Nanobody variants against primosomal replication protein N

The target was primosomal replication protein N from Burkholderiaceae, a bacterial protein involved in restarting DNA replication.

Target sequence: MSNRLQLVASVIERDPVRYTPAGVPIVNCVLRHESEVVEAGVSRRVELTIPALAAGDISSKVAACGLGVHAHFDGFLARRHRNAKTLVFHITALQDIEKD

Starting nanobody sequence: QVQLVETGGGLVQPGGSLRLSCTASGYNFEFYAMNWVRQAPGKGLEWLSGIDSDGGNTYYVDSVKGRFTISRDNAKNTLYLQMNSLQPDDTAVYFCARNFLLSDSPDDILYWGQGTQVTVSS

Co-folded model of the target and the binder:
């Protein structure tokens, strides 16, 4: 079964890089998205903020993003942990789309 | 930037109660685990209690279990510590502290407030 999302967003908050015990780099951040979409024939404005993380090689690209700079994020959604209400966007790729 | 401002400290008699508040700004409070940490005169920092981002899990050091209650109101960007049955050994500066995003470990505290003084004395 598929769990793959694409989102045009900006990084609005970003933590310093951390490392797992195995040495894998992790960068945690918060993504902001704004758009207008058509749903059931009606245009609506969508605004959201979502916590995200990038682990491994992709983390360096996320760490290098300018705050507020839009990019195309690819990834998947998962709960922070089994009992959490919070969903986390796990970033697996990004591409620059806009430059400020 | 990240700001954490503690209030509610003061002088209280042994056996008394206080409620500390920490108002957070400069970040999305609802995504972060939060902690209370204290420092008694001449001593190091002591982690007391933690709460995950949505309030679903709370954690306490043994010495405060049953006496202290951590809570949060994400709509008000505020963290609380209800302290009951206070004793002179609870005299300390109390700090509000924020974790790295997506961590609730007391080893992963990244930002600190300036603290509020609690004094328990006859």
């Amino acid at each position: 079964m598929s769990n793959r999302l694409q989102l045009v967003a900006s990084v609005i908050e970003r933590d310093p890089v951390r490392y797992t015990p195995a040495g894998v780099p992790i960068v945690n951040c918060v993504l902001r998205h704004e758009s207008e979409v058509v749903e059931a024939g009606v245009s609506r404005r969508v605004e959201l903020t979502i916590p995200a993380l990038a682990a491994g090689d992709i983390s360096s690209k996320v760490a290098a993003c300018g705050l507020g700079v839009h990019a195309h994020f690819d990834g998947f959604l998962a709960r922070r942990h089994r009992n959490a209400k919070t969903l986390v966007f796990h970033i697996t790729a990004l591409q620059d789309i806009e430059k400020d | 930037q990240v700001q954490l401002v503690e209030t509610g400290g003061g002088l209280v008699q042994p056996g008394g109660s206080l409620r500390l508040s920490c108002t957070a700004s400069g970040y999305n409070f609802e995504f972060y685990a939060m902690n209370w940490v204290r420092q008694a005169p001449g001593k190091g920092l002591e982690w007391l209690s933690g709460i995950d981002s949505d309030g679903g899990n709370t954690y306490y050091v043994d010495s405060v279990k049953g006496r202290f209650t951590i809570s949060r109101d994400n709509a008000k960007n505020t963290l609380y510590l209800q302290m009951n049955s206070l004793q002179p050994d609870d005299t300390a500066v109390y700090f509000c502290a924020r974790n790295f995003l997506l961590s609730d470990s007391p080893d992963d505290i990244l930002y600190w407030g300036q603290g509020t003084q609690v004094t328990v004395s006859s």

The target's site combined hydrophobic strand residues (Val30, Pro51, Leu53, Val88), charged residues (Glu13, Asp15, Arg18) and a loop bearing Arg80, Lys85 and Thr86. The starting nanobody engaged it mainly through two binding loops, CDR1 and CDR3. Residues were numbered sequentially along each chain, without an antibody numbering scheme.

All structures and outcomes came from computing and comparing predicted interfaces, and none was measured. Each step made one replacement in the parent, the best nanobody up to that point.

1. For p.Asn28Arg, the predicted binding outlook was strongly negative. In the parent, CDR1 Asn28 lay against target Glu13 and hydrogen-bonded to it through both backbone and side chain. With arginine, the nanobody could not be placed reliably. Although its charge complemented glutamate, arginine was probably too long to reproduce the short amide's geometry.

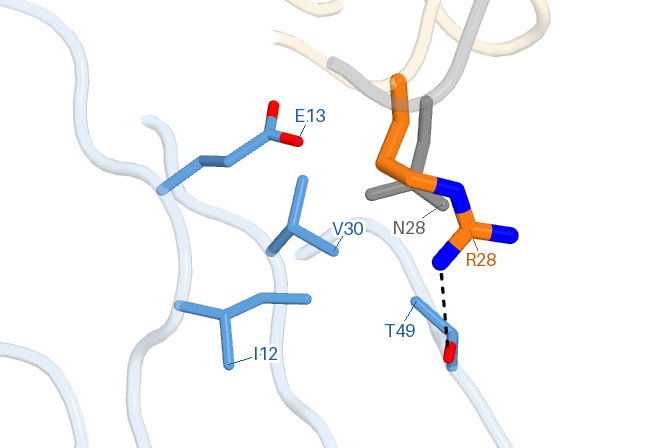
Close-up of p.Asn28Arg, with the old side chain in gray, the new one in orange and target Ile12, Glu13, Val30 and Thr49 in blue. Here and below, any dashes link polar atoms that lie close in one sampled model; the text follows the consensus of the predictions, so the two can differ.

2. In the model, p.Phe100Gln appeared detrimental to binding. The ring of CDR3 Phe100 had rested on target Asp15, Pro16 and Arg18, whereas the variant had no dependable docking position. A flat aromatic face can cover proline and arginine surfaces, which a flexible polar amide presumably did less well.

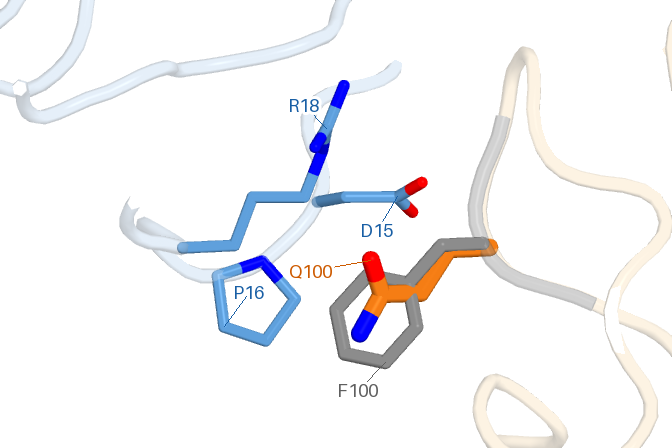
The p.Phe100Gln replacement beside target Asp15, Pro16 and Arg18.

3. The p.Leu102Tyr change was predicted to hurt binding severely. CDR3 Leu102 had nestled among target Leu53, Arg80 and Val88, with its backbone hydrogen-bonded to Arg80. The variant's placement was uncertain, suggesting that a larger, rigid ring with a polar tip did not suit the space leucine had filled.

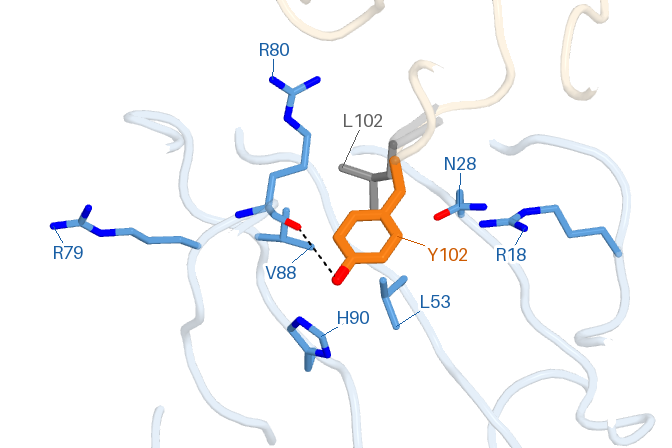
The p.Leu102Tyr replacement with target residues including Leu53, Arg80 and Val88.

4. The computed outlook for p.Leu101Lys was strongly negative. CDR3 Leu101 had contacted target Asn28, Cys29 and Pro51, while its backbone hydrogen-bonded to target Asp15 and Asn28. No trustworthy complex emerged with lysine. The likely difficulty was burying a charge where an uncharged side chain had sat, which could also have disturbed the backbone bonds.

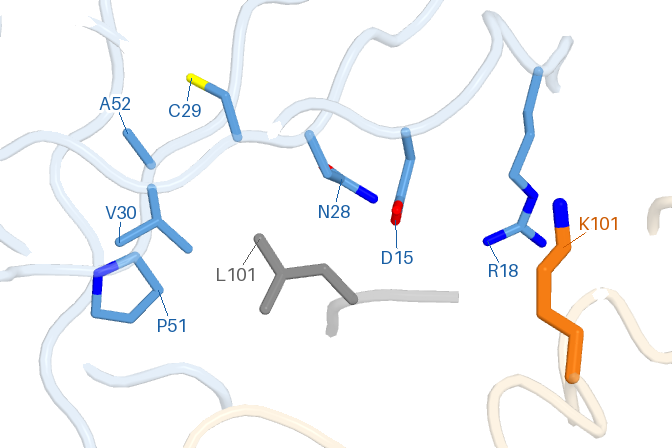
The p.Leu101Lys variant laid onto the parent's pose, with target residues including Asp15, Asn28, Cys29 and Pro51.

5. The replacement p.Phe100Asn appeared detrimental to predicted binding. It removed the ring that covered target Asp15, Pro16 and Arg18, and left the nanobody's position unresolved. Like glutamine, the shorter asparagine probably offered too little nonpolar surface. The starting design remained the parent.

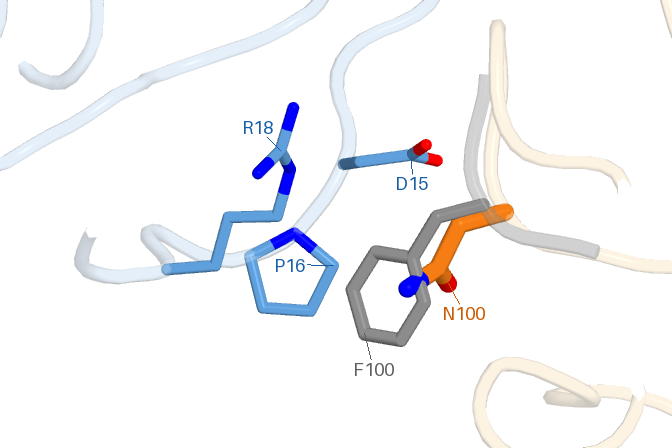
The p.Phe100Asn replacement near target Asp15, Pro16 and Arg18.

6. The p.Asp54Glu change helped modelled binding and was carried forward. In CDR2, Asp54 had only grazed target Lys85 and Thr86. Glu54 lay against Lys85 and hydrogen-bonded to the backbone and side chain of Thr86. An extra methylene group apparently brought the same negative charge within reach of this target loop.

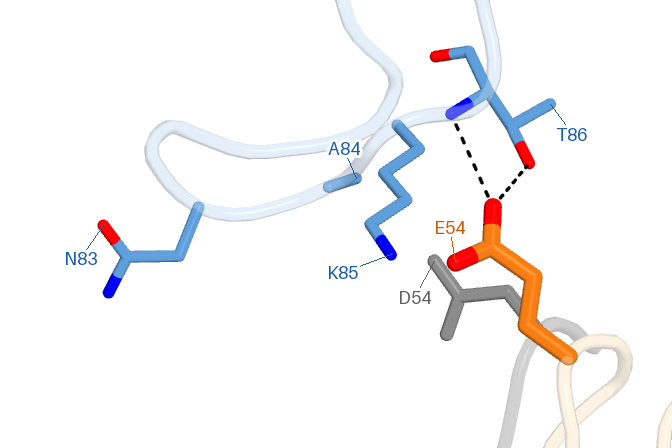
The p.Asp54Glu replacement beside target Asn83, Ala84, Lys85 and Thr86.

7. On the new parent, p.Phe100Gln had a negative predicted outlook. Phenylalanine's packing on target Asp15, Pro16 and Arg18 gave way to glancing contact with Asp15 and Arg18. Binder Asp108 also lost its salt bridge to target Arg18, although binder Ser53 gained a hydrogen bond to target Arg80. The ring may therefore have helped hold Arg18 in place for its acidic partner.

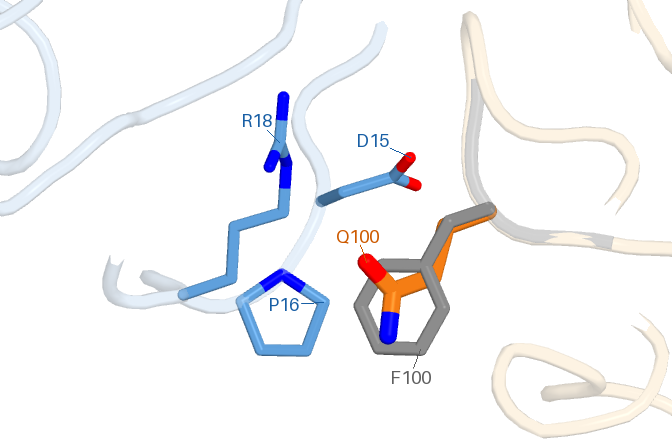
Close-up of p.Phe100Gln with target Asp15, Pro16 and Arg18.

8. In the prediction, p.Asp107Gly appeared beneficial to binding, and it joined Glu54 in the parent. Neither residue at this CDR3 position touched the target consistently. Elsewhere, binder Ser53 gained a hydrogen bond to target Arg80, and binder Leu102 gained contact with target Asn28. Binder Leu101 and Leu110 lost their packing on target Pro51 and Pro16, respectively. Glycine's backbone freedom may have let the loop settle differently, but the contacts did not establish a cause.

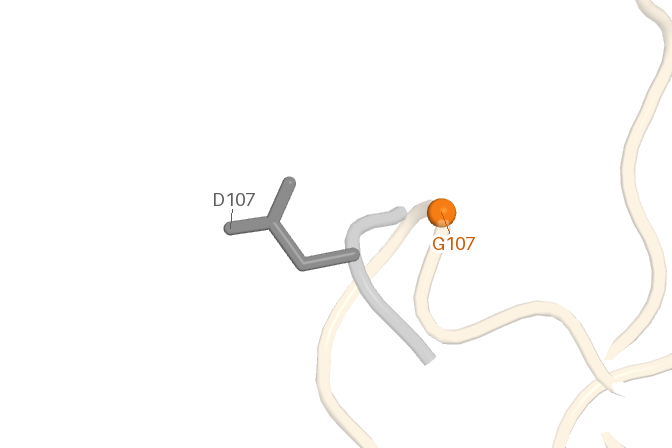
The p.Asp107Gly replacement, with the old binder laid onto the new pose and no target residue near enough to draw.

9. The p.Glu54Gln change was expected to hurt binding badly. In the parent, Glu54 lay against target Ala84 and Lys85, hydrogen-bonding to the backbone of Lys85 and Thr86 and to the Thr86 side chain. Glutamine kept the length but gave no reliable bound arrangement. Together with step 6, this suggested a need for both reach and charge, since a carboxylate accepts hydrogen bonds well and complements a nearby lysine.

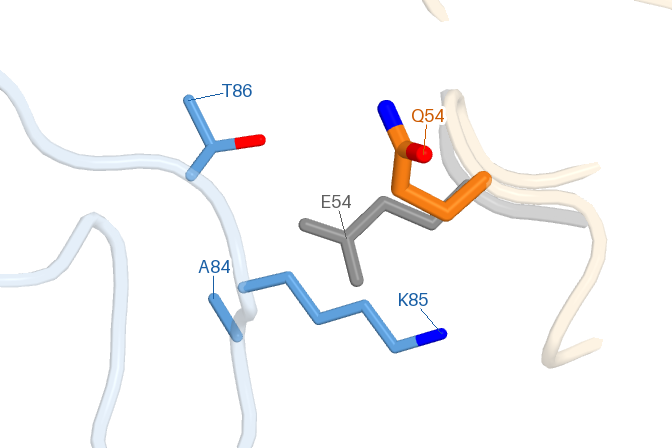
The p.Glu54Gln variant laid onto the parent's pose, beside target Ala84, Lys85 and Thr86.

10. For p.Phe100Pro, the modelled outlook was strongly negative. Phe100 in this parent leaned on target Arg18, whereas proline merely brushed target Asp15. Binder Leu101 regained contact with target Pro51, but binder Asp108 lost its salt bridge to Arg18. Proline probably lacked the reach to cover the arginine and may also have constrained the CDR3 backbone.

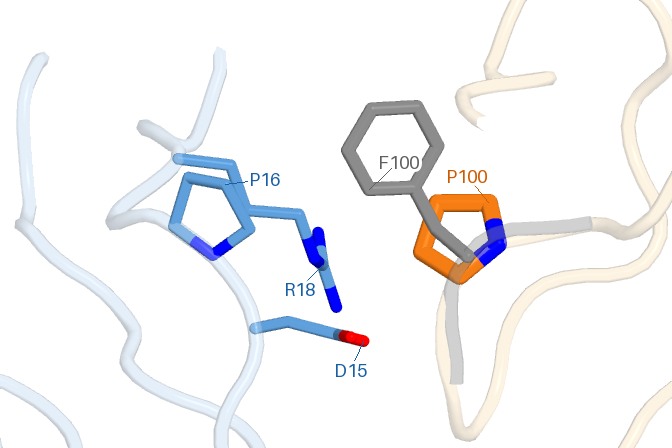
The p.Phe100Pro replacement with target Asp15, Pro16 and Arg18.

11. With Gly107 now present, p.Phe100Gln appeared highly detrimental to computed binding. Packing on target Arg18 dwindled to marginal contact with Asp15 and Arg18, and the salt bridge from binder Asp108 disappeared again. New contact between binder Leu110 and target Asp15 evidently did not compensate.

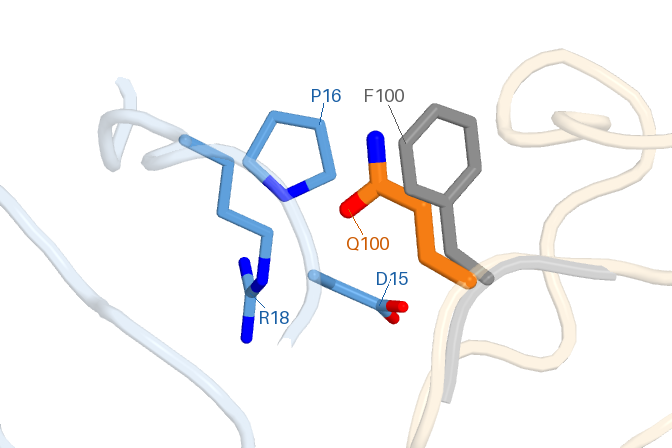
Target Asp15, Pro16 and Arg18 around the p.Phe100Gln replacement.

12. The p.Leu102Ile change greatly hurt predicted binding. Leu102 had fitted against target Asn28, Pro51, Leu53, Arg80 and Val88, but isoleucine made no lasting contact. The salt bridges from binder Asp104 to target Arg80 and binder Asp108 to target Arg18 were lost. Binder Leu101 also left target Val30, while binder Leu110 gained contact with target Pro16. Isoleucine matched leucine in size but branched closer to the backbone, so, as with tyrosine, shape seemed to be the problem.

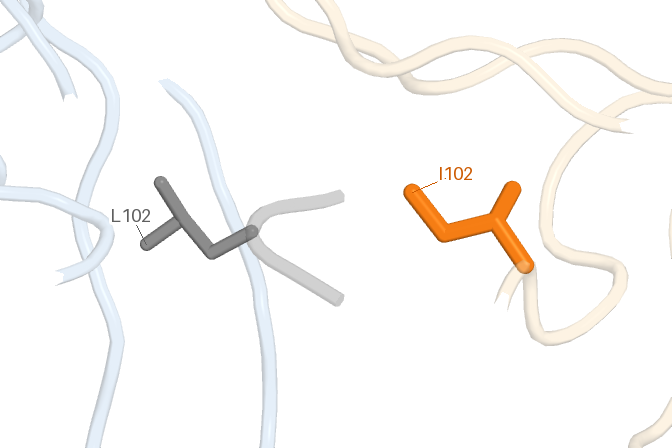
The p.Leu102Ile replacement, with the old binder laid onto the new pose and no target residue within drawing range.

13. The predicted outlook for p.Leu110Pro was strongly negative. CDR3 Leu110 had only skimmed target Asp15 and Pro16. Proline packed against Pro16, but the nanobody shifted, bringing its Tyr32 onto target Val30 and its Phe100 onto target Asn28 and Pro51. Phe100 left target Arg18, and binder Leu101 lost its backbone hydrogen bonds to target Asp15 and Asn28. Proline probably reshaped the loop, at a cost that outweighed the new packing.

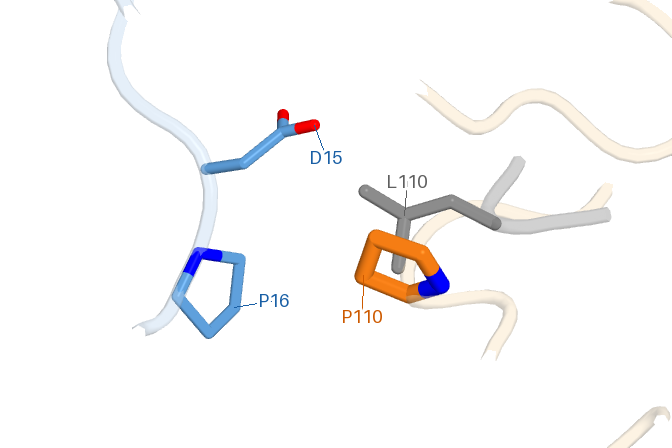
The p.Leu110Pro replacement beside target Asp15 and Pro16.

14. The replacement p.Ser53Asn appeared beneficial to modelled binding and was kept alongside Glu54 and Gly107. CDR2 Ser53 had hydrogen-bonded to target Arg80. Asparagine preserved that link and also bonded to target Thr86. Its amide, reaching farther than a hydroxyl and offering separate donor and acceptor groups, seemed well suited to bridging these residues.

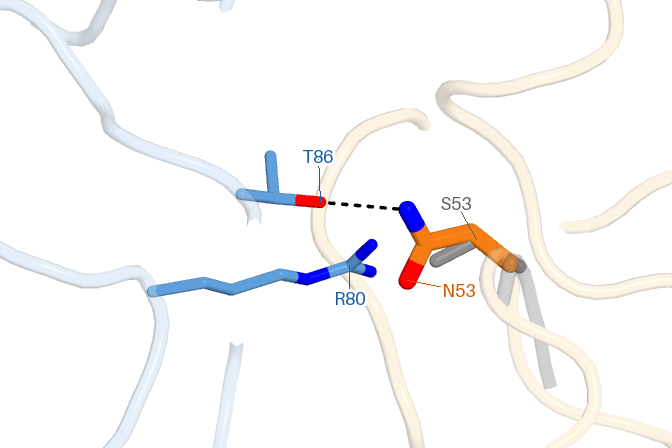
The p.Ser53Asn replacement with target Arg80 and Thr86.

15. The p.Asn53Gln change was computed to hurt binding severely. Glutamine still hydrogen-bonded to target Arg80 and also lay against it, but the bond to target Thr86 was gone. Binder Phe31 lost its backbone hydrogen bond to Arg80, while binder Phe100 and Leu110 gained contact with target Asp15. Extra length had helped at position 54, but here it probably carried the amide beyond its bridging position.

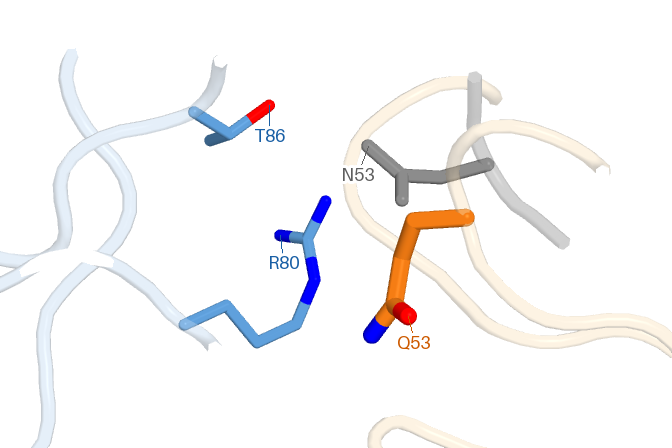
The p.Asn53Gln replacement with target Arg80 and Thr86.

16. On the parent carrying Asn53, the predicted outlook for p.Phe100Gln was negative. The ring's contact with target Arg18 again gave way to a light touch on Asp15 and Arg18, and binder Asp108 lost its salt bridge. Also lost were the backbone bond from binder Phe31 to target Arg80 and the packing of binder Leu102 on target Pro51. Glutamine thus fell short on every parent tested, consistent with a lasting need for the ring.

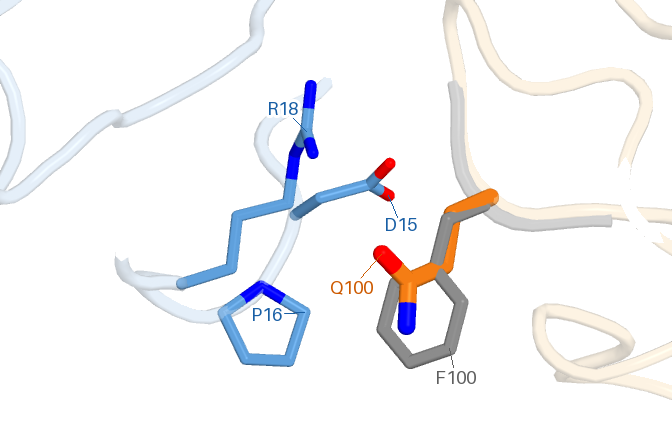
View of p.Phe100Gln alongside target Asp15, Pro16 and Arg18.

The best design of the series came from step 14. It carried p.Ser53Asn, p.Asp54Glu and p.Asp107Gly, ranked far above the start and had a confidently predicted interface.

Final nanobody sequence: QVQLVETGGGLVQPGGSLRLSCTASGYNFEFYAMNWVRQAPGKGLEWLSGIDNEGGNTYYVDSVKGRFTISRDNAKNTLYLQMNSLQPDDTAVYFCARNFLLSDSPGDILYWGQGTQVTVSS

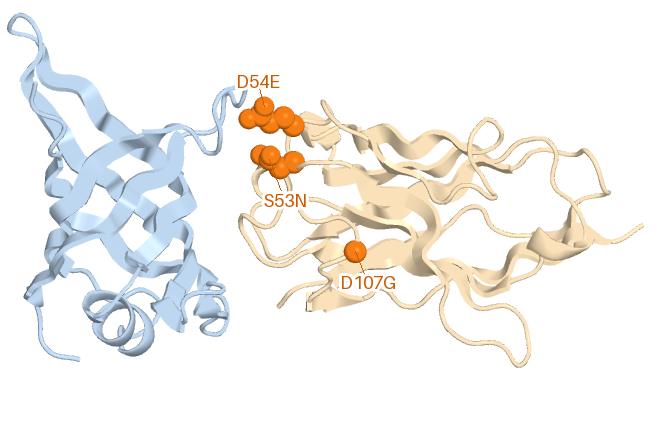
The whole final complex, with the target in pale blue, the binder in pale orange and the side chains that differ from the start as orange spheres.

The predictions favored an interface centred on the binder's CDR3. Phe100 supplied an aromatic face for target Arg18, while Leu101 and Leu102 fitted the largely hydrophobic strand surface, with Leu101 also bonding through its backbone. Binder Arg98, Asp104 and Asp108 formed salt bridges with target Asp15, Arg80 and Arg18, respectively, although these positions were never varied. Glycine was preferred to aspartate at binder position 107, apparently for indirect reasons.

In CDR1, the predictions favored keeping the short amide of Asn28 at target Glu13, with the untested Phe31 and Tyr32 adding packing and hydrogen bonds. In CDR2, they favored polar groups of matched length against the target loop from Arg80 to Thr86: asparagine at 53 and negatively charged glutamate at 54. They argued against arginine at binder position 28, glutamine at 53 or 54, amides or proline at 100, lysine at 101, tyrosine or isoleucine at 102, and proline at 110.